# Designing a minibinder for a bacterial STAS/SEC14 protein

The target is a bacterial STAS/SEC14 domain-containing protein.

Target sequence: MFTVVKEQGPNVIVEAEGMIHSSDYDVLTPTLEGVVKEHGHANLMIIAEGLKGETPRAMTKDAEFGFGVYKDVKKFALVSDETWLRVAVHMMSPFTGTEEKVFGLDERADAEAWLTA

Starting binder: GPPPPDEPPEEEQSREFLRALGRMYRRELRKAIRRGSIKAILYAIAYYLLQLALHPFLQARARAQ

Computed backbone of the complex, before any changes:
Amino acid sequence: MFTVVKEQGPNVIVEAEGMIHSSDYDVLTPTLEGVVKEHGHANLMIIAEGLKGETPRAMTKDAEFGFGVYKDVKKFALVSDETWLRVAVHMMSPFTGTEEKVFGLDERADAEAWLTA
Amino acid sequence: GPPPPDEPPEEEQSREFLRALGRMYRRELRKAIRRGSIKAILYAIAYYLLQLALHPFLQARARAQ
């Protein structure tokens, strides 16, 4: 489940918990599209505590997101202690135009400061 | 949140995902080649491969729970 916990200017902070379903992207994607339309870009933070994964149909939406609106994301912060998420971000980081950074769950304030700088 | 009540079986969802991913990848790769953007080509390839690797990993992780 995705929950938008803060939207301020181009900055969007989202909590990800449990299993992600395709319907969760029906909230996230329009939110970012709206921010990009208003501000010309977006900055995204995902806080992932207790994230279990995503359904294959949600992975379809994830791929649409990654090939779509994510291209207008300038900064991306992952706040998580989950190794598989941290590894995925690190592996993709050299190939994206997005500035991506990984933070621990105890580093949320640092992540917000970095995202908004 | 809870799964939608009318969601198809996971195996069918997996086939839909792999098919859609392949279509998206080919479309994005063609666009990147037409623009002559090496970075866009590498992104499309890397993201495609990441999604292909994550799919079985997430399925295996879900079964272990």

Every structure and every shift in binding here is computed, not measured.

## The two helices

Problem: In round 1, what do Lys39Arg, Ala53Pro and Leu58Phe do to the binder's helix 2?

Solution: The variant is expected to be a weaker binder. Arg39 engages the target's Phe95 and Thr96, and Phe58 adds its Gly53 and Glu54, but binder Arg61 leaves target Trp84. Pro53 has no steady partner and may strain the helix.

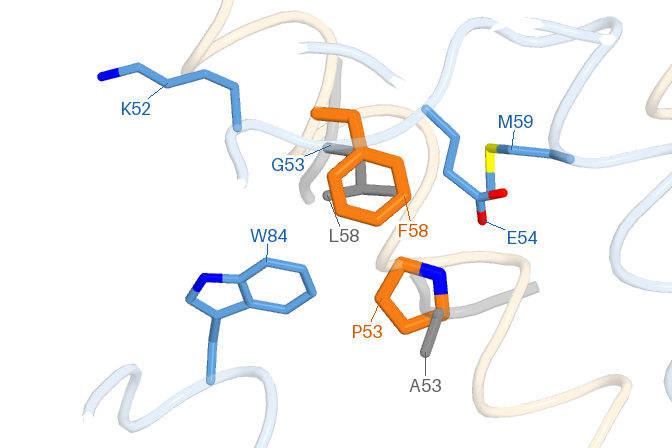
Leu58Phe and Ala53Pro (old side chains gray, new orange), with target residues including Met59 and Trp84 (blue). Throughout, dashed lines are the polar contacts of just the one model drawn; the description keeps to bonds found in a majority of the models.

Problem: Round 2 brings Glu28Ile to helix 1. What follows?

Solution: Expect a much weaker binder. Isoleucine still touches target Phe67 but cannot form glutamate's salt bridge with target Lys71. Its greasy, branched shape may also suit this spot poorly.

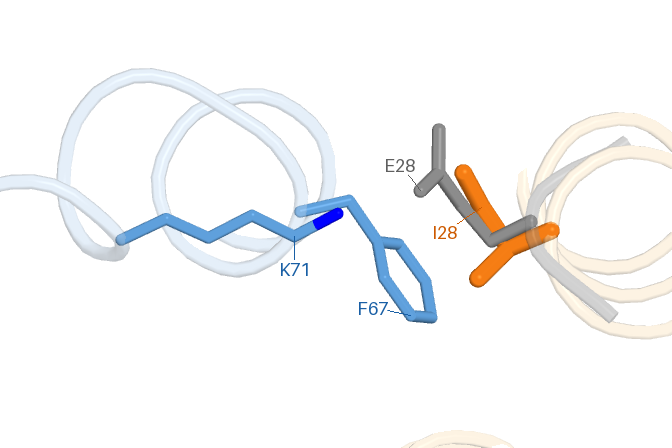
Glu28Ile with target Phe67 and Lys71.

## The N-terminal loop and the helices beyond

Problem: How does Pro8His, in the N-terminal loop, fare in round 3?

Solution: A weaker binder is expected. Proline rests against target Arg57, whereas histidine finds no lasting partner. Binder Pro3 also leaves target His21, suggesting that proline's rigidity positions the loop.

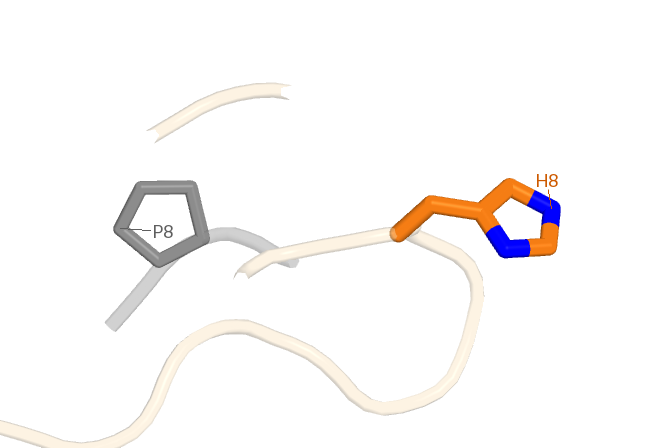
Pro8His, with the old binder overlaid on the new pose.

Problem: What comes of round 4's Gln13Glu, Gln51Arg and Phe57Val?

Solution: This should be a far weaker binder, with no reliably modelled placement. In the current lead, Gln13 hydrogen-bonds to the backbone of target Arg57, Gln51 grazes target Met59, and Phe57 leans on target Trp84. No change can be blamed individually.

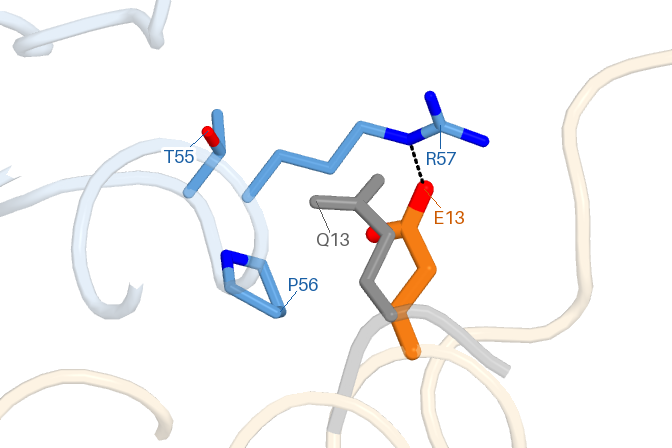
Gln13Glu with target Thr55, Pro56 and Arg57.

Problem: How does Glu28Asn do in round 5?

Solution: Expected binding is about the same, and the current lead stays. Like isoleucine, asparagine keeps target Phe67 and loses the Lys71 salt bridge. The bridge therefore seems dispensable, and isoleucine's shape or greasiness better explains round 2.

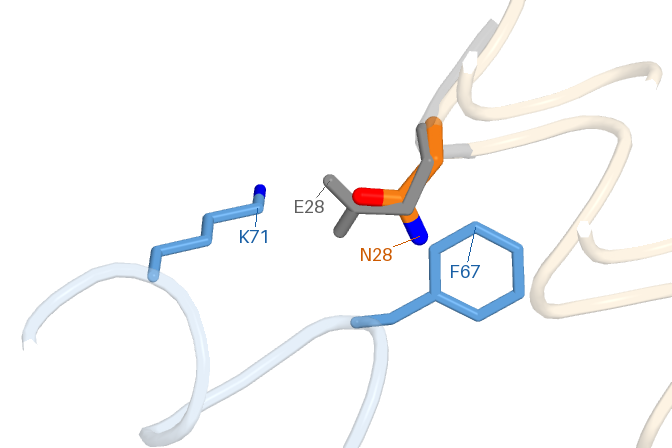
Glu28Asn with target Phe67 and Lys71.

## Helix 2 and the target's hydrophobic surface

Problem: Round 6 combines Glu7Leu, Tyr43Asn and Leu58Ala. What happens?

Solution: We expect a much weaker binder, and its position becomes uncertain. Glu7 only brushes the target, but Tyr43 covers its Phe67, Met92, Phe95 and Thr96, and Leu58 its Met59 and Trp84. Shrinking both plausibly removes too much hydrophobic packing.

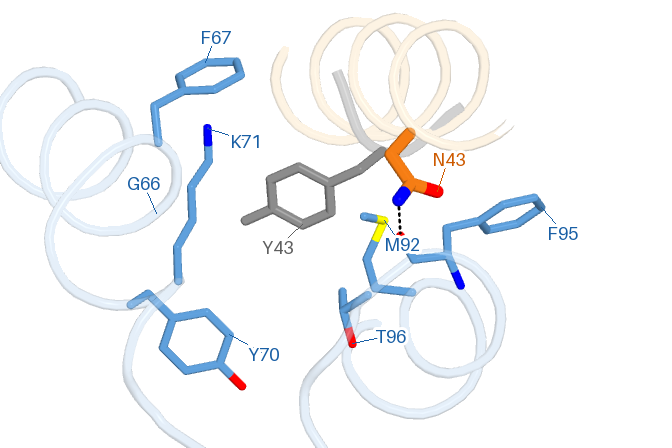
Tyr43Asn with target residues including Phe67, Met92 and Phe95.

Problem: What about Tyr43Lys alone, in round 7?

Solution: It is expected to be a far weaker binder. Lysine retains target Phe95 and Thr96 but loses Phe67, Met92 and the hydrogen bond to Gly66's backbone. Binder Tyr47 also releases target Asp62. A flexible, charged chain seems a poor substitute for a ring on this greasy patch.

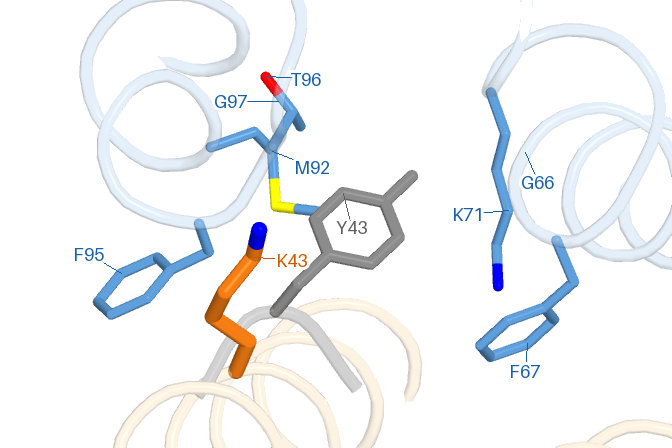
Tyr43Lys with target residues including Gly66, Phe67 and Met92.

Problem: Where do Pro3Gly, Glu28Met and Arg61Leu take round 8?

Solution: Toward a much weaker expected binder, without a dependable docked structure. Pro3 ordinarily touches target His21, and Glu28 target Phe67. Arg61 bonds to the target's Glu82 and its Leu51 and Lys52 backbone, which leucine's side chain cannot do. The effects remain entangled.

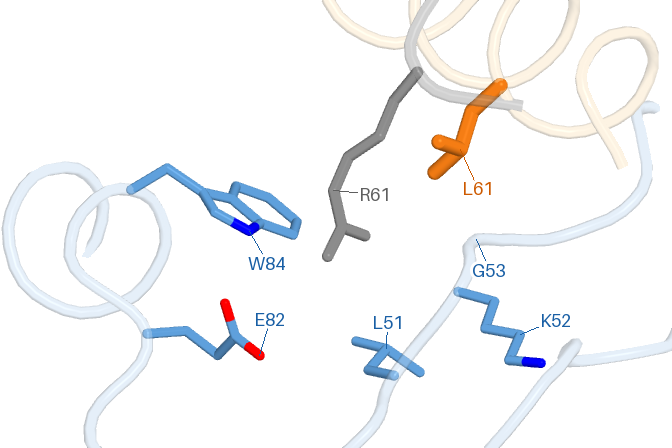
Arg61Leu with target residues including Lys52, Glu82 and Trp84.

Problem: Round 9 tries Leu42Ile and Phe57Leu. With what result?

Solution: The design is expected to be a far weaker binder. Ile42 settles against target Phe95, but Leu57 loses the ring's contact with target Trp84, and binder Tyr47 loses a hydrogen bond to target Asp62. Aromatic packing on Trp84 may matter, though Phe57Leu is not isolated.

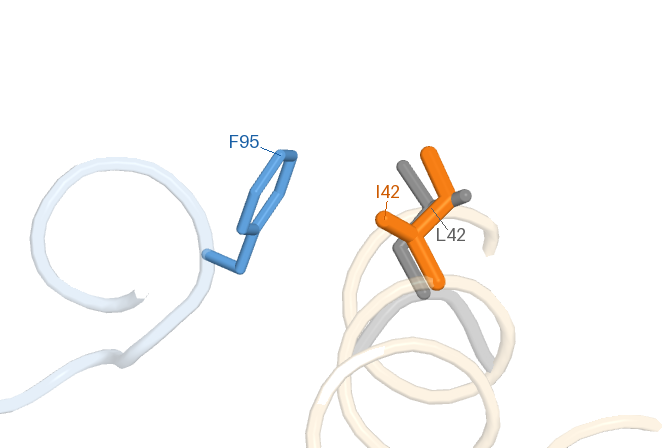
Leu42Ile with target Phe95.

Problem: What do Ser37Asp and Tyr47Phe yield in round 10?

Solution: The pair is expected to make a stronger binder and becomes the current lead. Loop position 37 stays off the target. Phe47 keeps the target's Ala63, Gly66, Phe67 and Met92 while giving up tyrosine's hydrogen bonds to Asp62. The ring seems to matter more than the hydroxyl, but the contacts don't explain the gain.

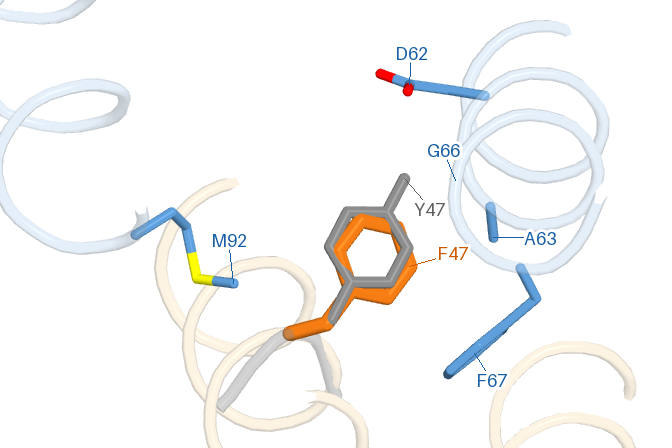
Tyr47Phe with target Asp62, Ala63, Gly66, Phe67 and Met92.

## The loop and the length of helix 2

Problem: How does Pro8Thr fare in round 11?

Solution: A much weaker binder is expected. Threonine, like histidine, loses target Arg57, and binder Gln13's hydrogen bond to that residue's backbone also disappears. Again, proline appears to organize the loop.

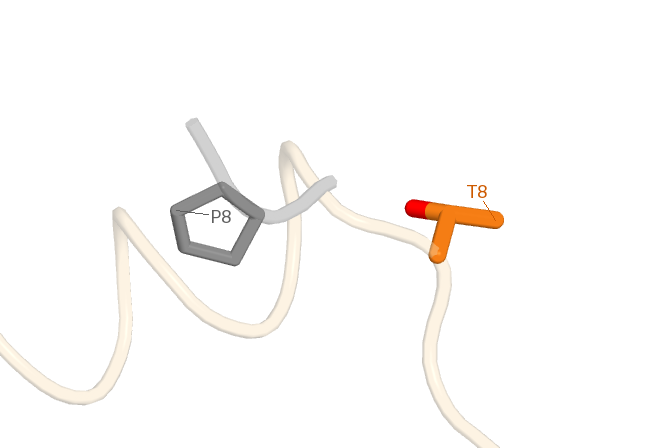
Pro8Thr, with the old binder overlaid on the new pose.

Problem: Round 12 makes Phe47Tyr, Leu49Val and Gln51Met. What is the net effect?

Solution: The expected binder is neither stronger nor weaker, so none is kept. Tyr47 regains its bonds to target Asp62, and Met51 reaches the target's Met59, Asp62 and Ala63. Position 49 stays off the target, while binder Arg61 loses target Glu82. Gains and losses may cancel.

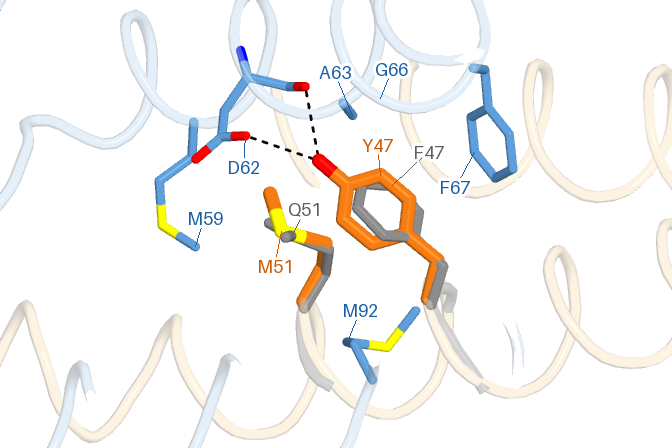
Phe47Tyr and Gln51Met with target residues including Met59, Asp62 and Phe67.

Problem: What does Ile38Arg do in round 13?

Solution: Expected binding hardly moves, and the current lead stands. Neither side chain steadily touches the target, which probably explains the tolerance for a new charge.

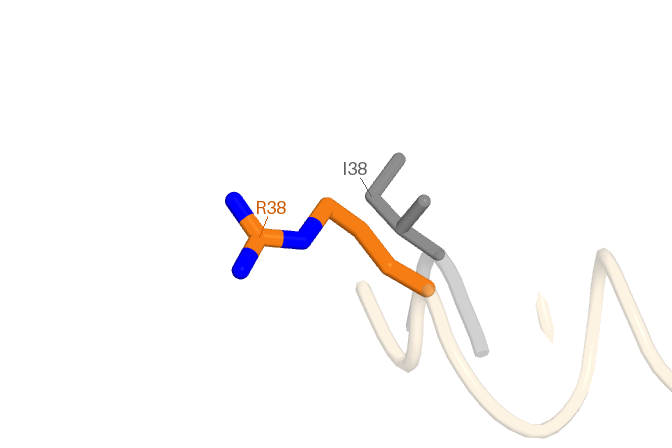
Ile38Arg, with no target residue close enough to show.

Problem: And Pro56Ala in the binder, in round 14?

Solution: It is expected to be a stronger binder and becomes the current lead. Neither residue holds the target, and some contacts elsewhere vanish, so the interface offers no explanation. Alanine may steady helix 2 by supplying the backbone hydrogen bond that proline cannot donate.

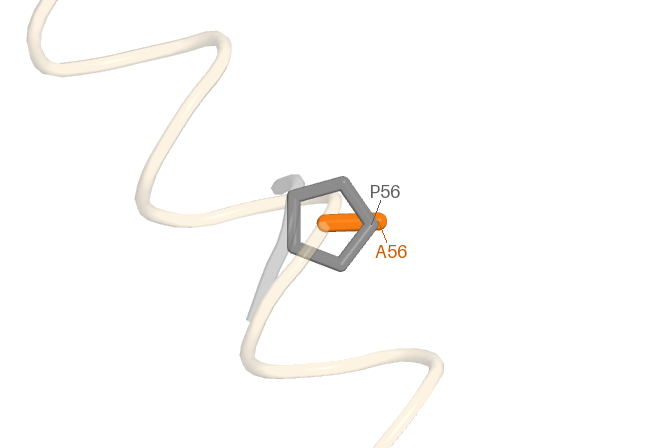
The binder's Pro56Ala, with no target residue close enough to show.

## Around target Pro56, Arg57 and Met59

Problem: Round 15 joins Glu7Asp, Glu10Val and Gln51Met. How do they do?

Solution: We expect a stronger binder, and all three enter the current lead. Each replaces a glancing contact: Asp7 forms a salt bridge with target Arg57, Val10 sits against target Pro56, and Met51 lies across target Met59, Asp62 and Ala63. Charge pairing and nonpolar packing could both contribute.

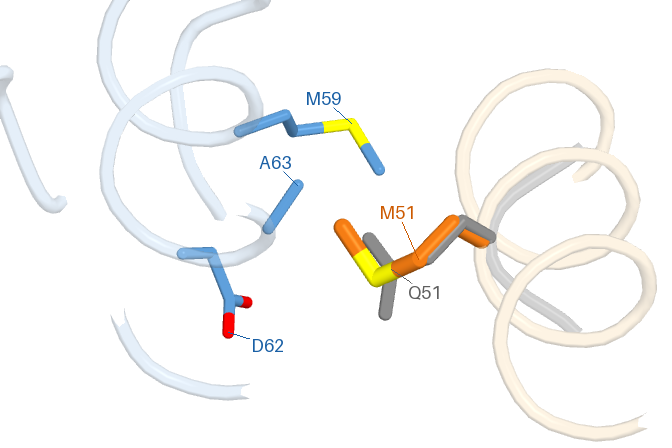
Gln51Met with target Met59, Asp62 and Ala63.

Problem: What follows from Met51Ile and Leu58Tyr in round 16?

Solution: This should be a weaker binder. Tyr58 adds target Met59 and a hydrogen bond to target Glu54, but the shorter Ile51 only skims Met59 and Asp62, and binder Phe47 leaves target Met92. Lost reach at position 51 may outweigh the additions, or the ring at 58 may itself fit poorly.

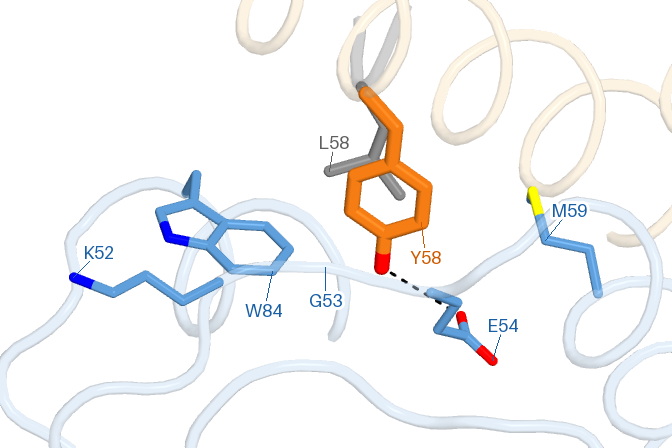
Leu58Tyr with target residues including Glu54, Met59 and Trp84.

Problem: In round 17, what do Gly1Tyr and Gln13Ala bring?

Solution: A weaker binder is expected. Tyr1 loses glycine's backbone hydrogen bond to target Asp24. Ala13 keeps target Pro56 but no longer reaches Arg57, and binder Asp7's salt bridge there also goes. Either change could loosen this end of the binder.

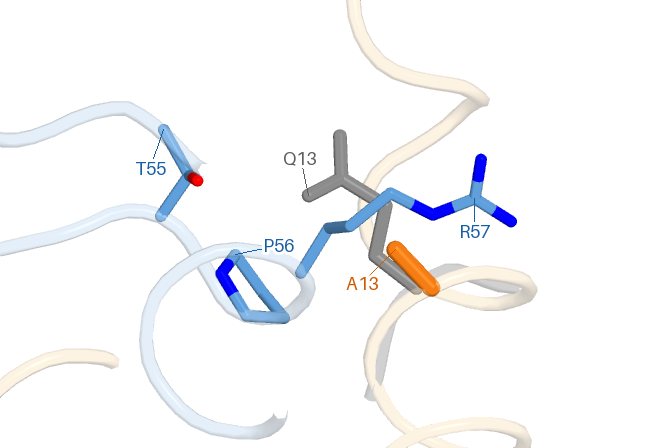
Gln13Ala with target Thr55, Pro56 and Arg57.

## What the target wants

The best design is round 15's, carrying Glu7Asp, Glu10Val, Ser37Asp, Tyr47Phe, Gln51Met and Pro56Ala. It is expected to be a much stronger binder than the start, with a confidently modelled interface.

Final binder: GPPPPDDPPVEEQSREFLRALGRMYRRELRKAIRRGDIKAILYAIAFYLLMLALHAFLQARARAQ

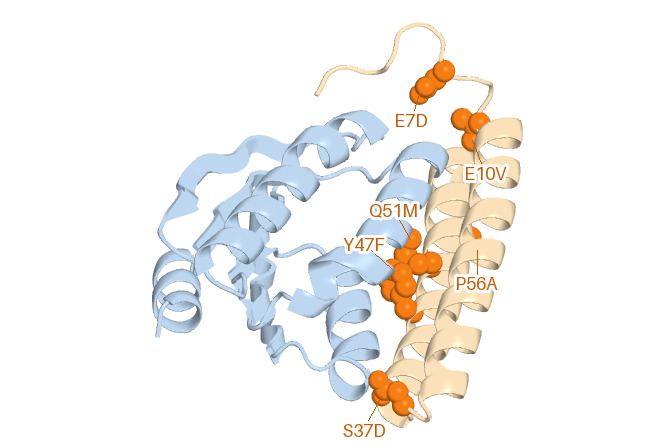
The final complex, target pale blue and binder pale orange, with side chains that differ from the start as orange spheres.

The predictions favor a largely hydrophobic face on helix 2. Binder Tyr43 and an aromatic ring at 47 cover the target's Phe67 and Met92, a long nonpolar Met51 reaches its Met59, and Phe57 and Leu58 meet its Trp84. Around the target's Pro56 and Arg57, they favor a rigid Pro8, a hydrogen-bonding Gln13, an acidic Asp7 and a small nonpolar Val10. Of these, only positions 8 and 43 are tested alone.

They also favor a polar residue at binder position 28, charged or not, and alanine over proline at 56. They argue against isoleucine at 28, lysine at 43, replacing Pro8 and, less certainly, shrinking the side chains that meet target Trp84. Extra contacts alone do not ensure stronger predicted binding.